Designing a minibinder against a CheX-like domain

The binder covers a surface where several helices lie beside an exposed strand edge, with hydrophobic patches set among charged and polar side chains. This surface belongs to a chemotaxis phosphatase CheX-like domain-containing protein from unclassified Deltaproteobacteria. The 65-residue binder meets it with a strand, a loop and a helix. All structures here are computer models, and the binding effects are predicted from those models, not measured.

Target sequence: MKTKIEKALEEATISTFEDICFMYPVPELKDIQKNLKLEAAAEVKYRGEFTGKLLIETRGGLFSAIAANILSNDSPGSRQKKDALGEIANIICGNIVPYLGLGGRGYKIESPKSLNKDELLKQKSQAKPLAKVTLNFNQGRVDVKFFVDDNSAAKEKKG

Starting binder: MDELIITVRVEEVTVRLFRTPDGRYRLENQMGPLIIELDGGSLPVEVYIFLARVLARQAARRLRQ

Co-folded model of the target and the binder:
């Protein structure tokens, strides 16, 4: 049922959380996890043969837990939490763009951008992701969406 | 000029971590370069060294498949 790139996104997301954050997915607990509060989000843009972006959304306590685990610090600062989430998104993106072709050759993944709730809502209403994954952890929930721009044939027409 | 912080080799994968003059970090995978521009504002360099090692291991694992 899942496409090849959706399976790749799931594997990249799981492995990144396991390898970097030492967090391991748990089964969805029906009523508890459905209403977790959006805590933070980040966007990572990439370019190469194709262009696009990756969005990551954290709910519950996951935003704090990511930084706490990476830093071995129970009280990470606000900037550290944002930076940690962004770098997680970068690594996930770096593991997924190779599946767009040529092992990721020629791709550049740009510095992450933190998104507030309004910015995230605008982006979610405008585009359909090529792949998406949802994972649950004891600390919270993550949603990752991967987009490819429909401008690969763009540019210099007309000319 | 970017400063080379560390070169990580895992099997056939080489990843290099650089610090840019503006205080950010950059990862390069040498297999046909995948460039990852990082932030660097509030995390210690040890985190970025760790990220480079994980990225190299993940890339090597992907090649074995």
């Amino acid at each position: 049922m899942k496409t090849k790139i959706e399976k790749a996104l799931e594997e990249a997301t799981i492995s990144t959380f396991e390898d970097i954050c030492f967090m391991y997915p748990v089964p969805e607990l029906k009523d508890i996890q459905k209403n977790l509060k959006l805590e933070a989000a980040a966007e990572v843009k990439y370019r190469g043969e194709f262009t696009g972006k990756l969005l990551i959304e954290t709910r519950g306590g996951l935003f704090s837990a990511i930084a706490a685990n990476i830093l071995s610090n129970d009280s990470p600062g606000s900037r550290q939490k944002k930076d940690a989430l962004g770098e997680i998104a970068n690594i996930i993106c770096g593991n997924i763009v190779p599946y767009l072709g040529l092992g990721g050759r020629g791709y550049k993944i740009e510095s992450p951008k933190s998104l507030n709730k309004d910015e995230l809502l605008k982006q979610k209403s405008q585009a359909k992701p090529l792949a998406k994954v949802t994972l649950n952890f004891n600390q919270g929930r993550v949603d990752v969406k991967f987009f490819v721009d429909d401008n690969s044939a763009a540019k210099e027409k007309k000319g | 000029m970017d400063e080379l912080i560390i070169t990580v080799r895992v099997e056939e994968v080489t990843v290099r971590l650089f610090r840019t003059p503006d205080g950010r970090y950059r990862l390069e995978n040498q297999m046909g370069p995948l460039i990852i521009e990082l932030d660097g504002g509030s995390l210690p360099v040890e985190v970025y060294i760790f990220l480079a090692r994980v990225l190299a291991r993940q890339a090597a694992r992907r090649l074995r498949q």

Each mutant is compared with the parent sequence, meaning the best design up to that point.

What does L51V do in the binder's helix? The mutant is predicted to bind more weakly. Leu51 rests against the target's Ile20 and Ile91, whereas valine reaches only Ile91, and a backbone hydrogen bond from binder Glu37 to target Ser111 disappears. The shorter side chain probably fills this space less well.

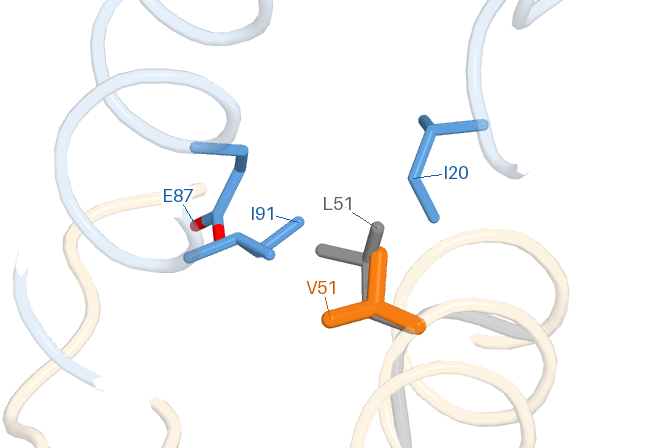
L51V beside target Ile20, Glu87 and Ile91, with the old side chain gray, the new one orange and target residues blue. Dashes in these pictures mark polar contacts in a single prediction; the text goes by what most predictions agree on, which may be fewer bonds.

Does G40S, in the binder's strand, make a difference? Predicted affinity stays about the same. Neither glycine nor serine keeps a steady contact with the target, so the added hydroxyl has no apparent partner.

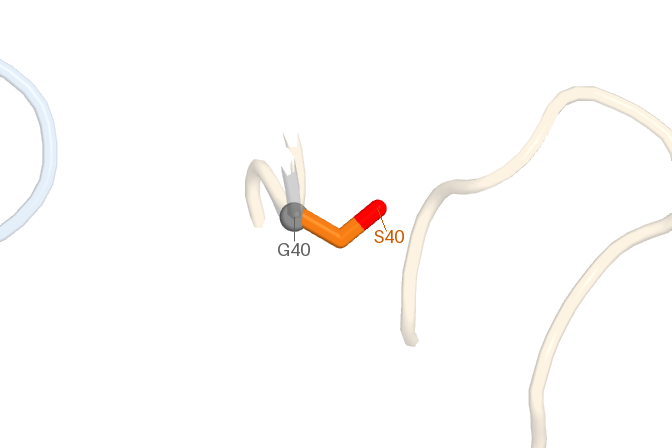
G40S, with no target residue close enough to be drawn.

How does I35E fare? It ranks about level with the parent sequence. Glutamate gives up isoleucine's contact with target Lys108, and neighboring binder residues lose their hydrogen bonds to Ser111. Position 35 still pairs with target Tyr107 and Ile109 through its backbone, which may explain why its side chain matters little.

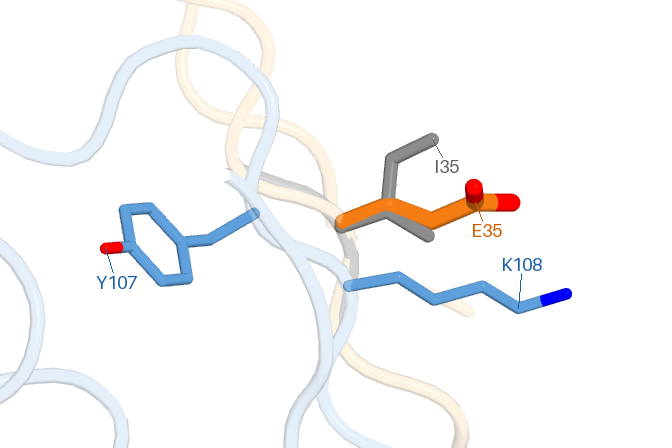
I35E near target Tyr107 and Lys108.

What happens with S42Y in the binder's loop? The modelled interface is about as good as before. Tyrosine loses serine's side-chain hydrogen bond to target Asp83, but still bonds to Arg79 and lies against Arg79 and Gln80. The backbone bonds to Gln80 and Asp83 persist, so the exchange seems even.

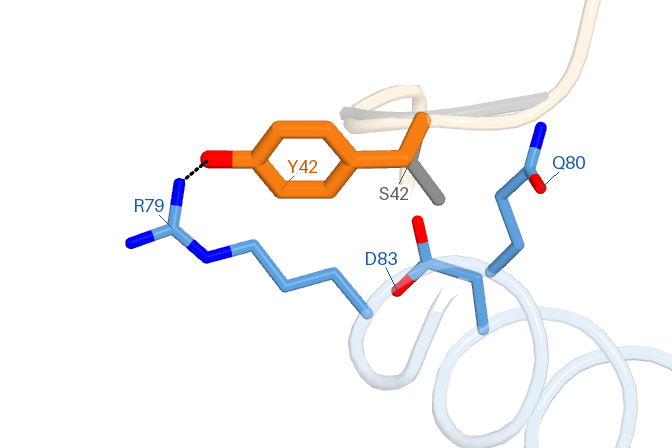
S42Y with target Arg79, Gln80 and Asp83.

And Y48I in the helix? It is expected neither to help nor to hurt. Tyr48 touches and hydrogen-bonds to target Glu87, while isoleucine makes no lasting contact, and the strand's bonds to target Ser111 also go. The backbone of binder Gly40 picks up a bond to Glu87, perhaps in compensation.

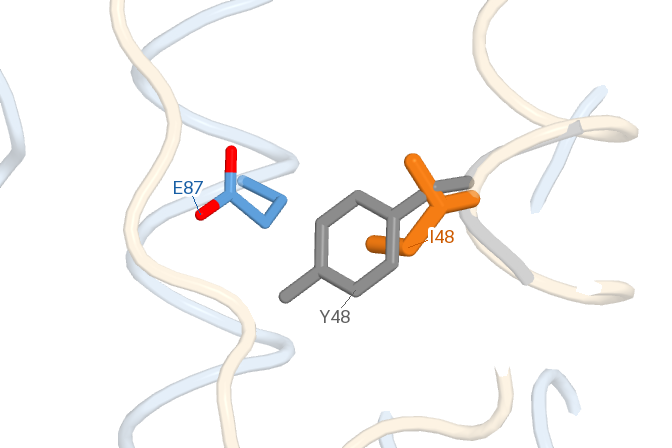
Y48I next to target Glu87.

What comes of pairing I36A with L43R? The mutant ranks far worse. In the parent sequence, Ile36 lies against target Asn90 and Ile109, and Leu43 against Leu71, Gln80 and Asp83. The mutant cannot be placed reliably on the target, so its contacts are unknown. Shrinking one hydrophobic side chain and charging another plausibly removes important packing, but the two effects cannot be separated.

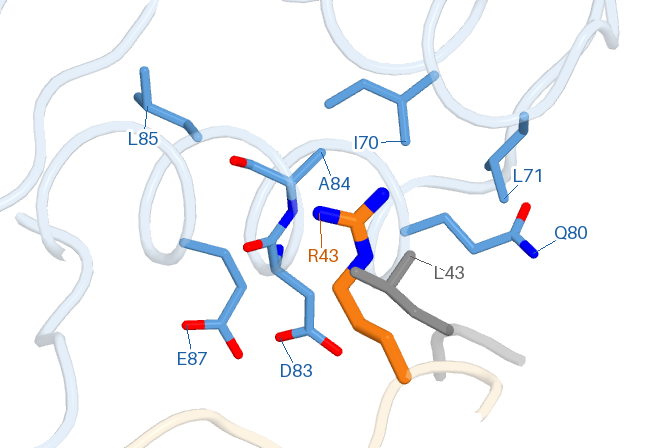
L43R laid onto the earlier design's pose, among target residues including Leu71, Gln80, Asp83 and Ala84.

How about L34Y together with L55Y? Predicted affinity is higher, and both mutations are carried forward. Leu55 only grazes target Asn95, whereas Tyr55 settles against Ile91, Gly94 and Asn95 and hydrogen-bonds to the backbone of Gly94. Glycine's lack of a side chain leaves room for a ring. Leu34 touches target Gly94, Val97, Tyr107 and Ile109, but Tyr34 merely brushes the last two. Binder Asp39 also stops crowding the like-charged target Asp83. The contacts suggest that Tyr55 contributes, though neither mutation is tested alone.

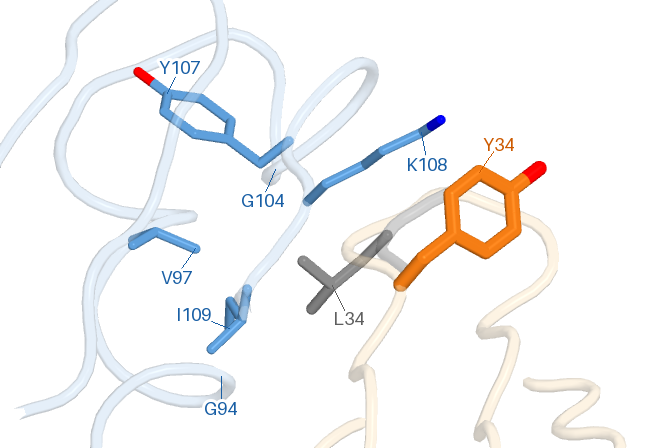
L34Y near target Gly94, Val97, Tyr107 and Ile109.

What follows from L38I? The modelled interface improves, and this mutant becomes the parent sequence. Leu38 hardly reaches target Glu87 and Ser111, while Ile38 nestles against Asn90 and Ile109, and binder Tyr34 gains contact with target Arg105. Isoleucine's branched shape suits strands and may seat this one better. Compared with the starting design, the strand pairing is now offset by two residues, with binder Glu37 taking Ile35's place opposite target Tyr107 and Ile109.

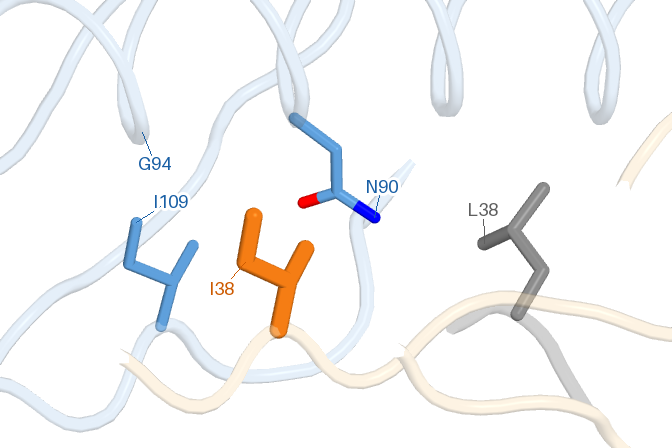
L38I with target Asn90, Gly94 and Ile109, the old binder laid onto the new pose.

Does Y34R change anything? The ranking hardly moves. Tyr34 now hydrogen-bonds to the backbone of target Gly101 and lies along Leu102, Arg105, Gly106 and Tyr107. Arginine instead bonds to the backbone of Pro98 and touches Gly104, while binder Ile35 loses its backbone bond to Arg105. This target loop appears to accept different partners.

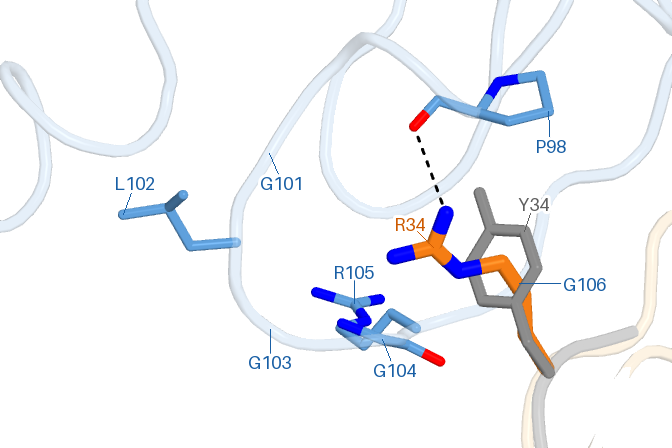
Y34R by target Pro98 and the loop from Gly101 to Gly106.

What is the effect of R62E, near the binder's end? The mutant is predicted to bind far more weakly. Arg62 touches and hydrogen-bonds to target Asn95. Glutamate does so with Tyr99 instead, and sits close to the target's negatively charged Glu11. The binder moves, and its Tyr34 and Ile35 lose contacts with the target loop. Charge repulsion and the lost Asn95 bond are likely causes.

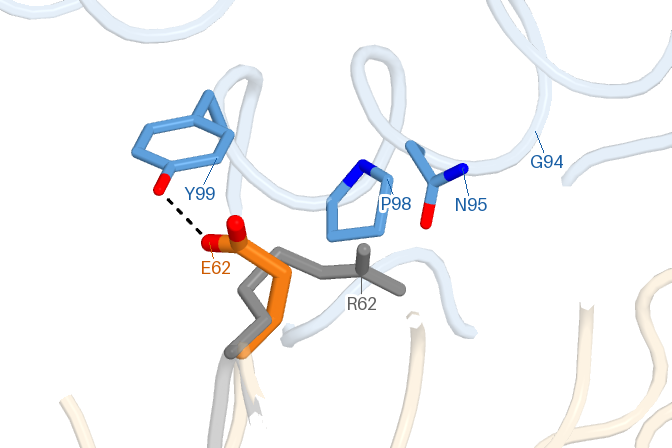
R62E with target Gly94, Asn95, Pro98 and Tyr99.

Where does Y34M stand? Its predicted affinity matches the parent's closely. Methionine touches target Pro98 and Leu102 but cannot make tyrosine's bond to Gly101, and binder Ile35 again loses its bond to target Arg105. As with arginine, new contacts seem to offset the old.

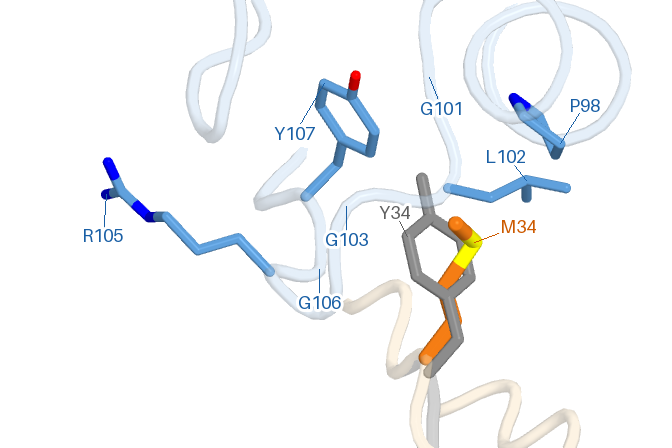
Y34M near target Pro98, Gly101, Leu102 and Arg105.

What about Q58M? The modelled interface neither improves nor deteriorates. Gln58 hydrogen-bonds to target Asp19, Asn95 and the backbone of Ser15. Methionine trades these bonds for packing against Ser15, Ile91 and Asn95, and binder Leu51 also reaches Ile91. Burying hydrophobic surface may repay the lost polar contacts.

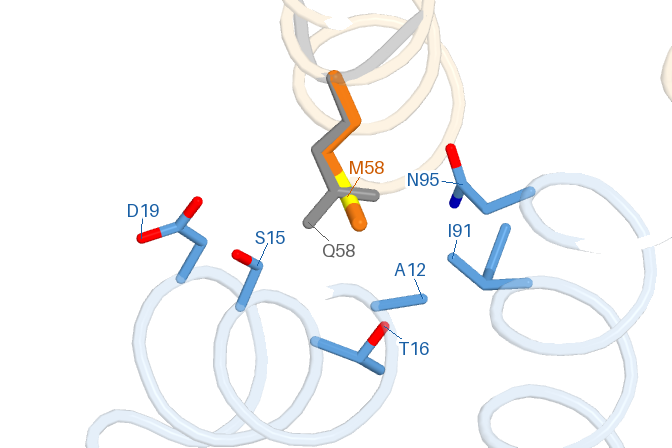
Q58M among target Ser15, Asp19, Ile91 and Asn95.

How does the binder respond to L51K? It ranks about the same. In this parent sequence, Leu51 touches target Ile20 and Glu87. Lysine leaves Ile20, but lies along Glu87 and Ile91, forms a salt bridge with Glu87 and hydrogen-bonds to Asn90. Its long hydrocarbon stem and charged tip probably make up for the missing leucine.

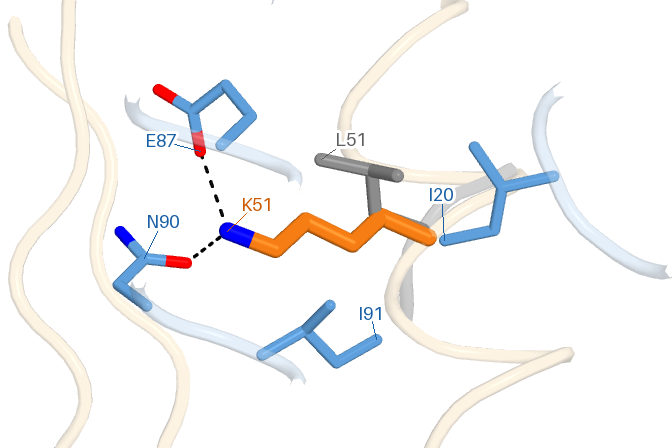
L51K with target Ile20, Glu87, Asn90 and Ile91.

And L51D at the same position? Predicted affinity is lower. Aspartate still touches target Ile20 and Glu87, but brings a negative charge up to Glu87. The binder repositions, gaining contacts at its Ser42 and losing others at its Tyr34 and Ile35. The contrast with lysine suggests repulsion, with aspartate's shortness perhaps adding to the cost.

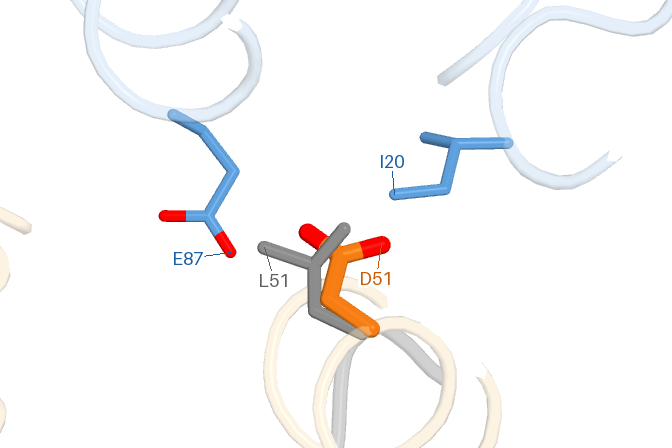
L51D beside target Ile20 and Glu87.

What do I36V and L51I do together? Predicted binding is essentially unchanged. Val36 keeps isoleucine's contacts with target Val97 and Ile109 but misses Pro98, which binder Tyr34 now touches. Ile51 retains target Ile20 and Glu87 and adds Ile91, while binder Arg61 loses its salt bridge to target Asp19. Both positions stay hydrophobic, which may be why the pair is tolerated.

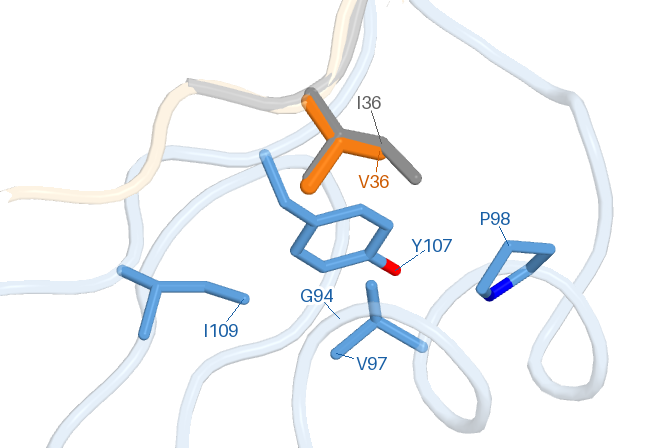
I36V near target Val97, Pro98 and Ile109.

What results from F50M with V54A? This mutant ranks alongside the parent sequence. Met50 keeps phenylalanine's contact with target Ile20 and exchanges Phe22 for Ile70. Ala54 still touches Ile20 but, unlike valine, falls short of Asp19. Binder Leu51 gains target Ile91, and binder Gln58 swaps its bond to Asp19 for one to Thr16. The continued covering of Ile20 may account for the tie.

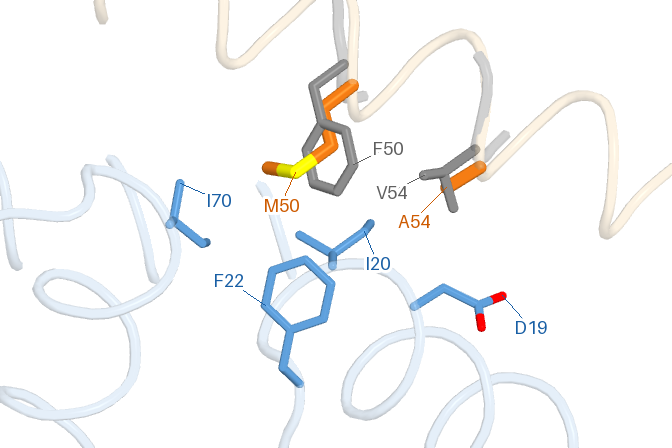
F50M and V54A with target Asp19, Ile20, Phe22 and Ile70.

The best design overall carries L34Y, L55Y and L38I. It ranks far better than the starting binder, and its interface is predicted with confidence.

Final binder: MDELIITVRVEEVTVRLFRTPDGRYRLENQMGPYIIEIDGGSLPVEVYIFLARVYARQAARRLRQ

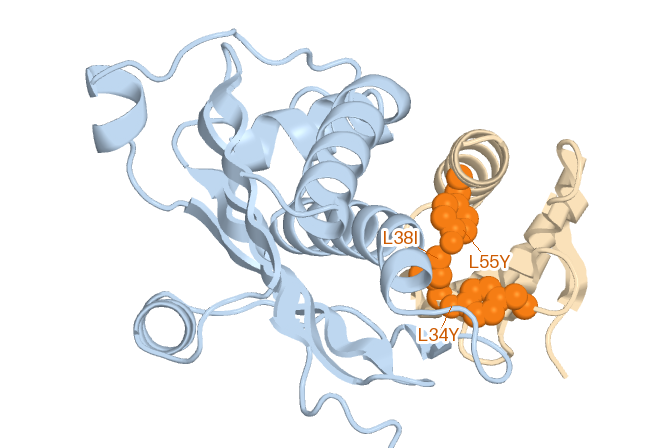
The whole final complex, with the target pale blue, the binder pale orange and the side chains that differ from the start as orange spheres.

What does this target want from a binder? The predictions favor a strand whose backbone, at binder positions 35, 37 and 39, pairs with the target's Arg105, Tyr107 and Ile109, with Glu37 and Asp39 forming salt bridges to target Lys108. They favor hydrophobic side chains at binder positions 36 and 38, beside target Ile109, and isoleucine over leucine at 38. Leucine at 43 is worth keeping, since changing it to arginine while cutting 36 to alanine is predicted to be very costly.

Along the binder's helix, the models favor hydrophobic cover for target Ile20 and Ile91, with leucine, isoleucine or the long lysine at 51. They also favor tyrosine at 55 over target Gly94, introduced together with Tyr34, and arginine at 62 beside target Asn95. Binder positions 34, 35, 40, 42, 48 and 58 each accept a different side chain with little predicted change. The choices to avoid are a short side chain at 51 and negative charge facing the target's glutamates, as with Asp51 near Glu87 and especially Glu62 near Glu11.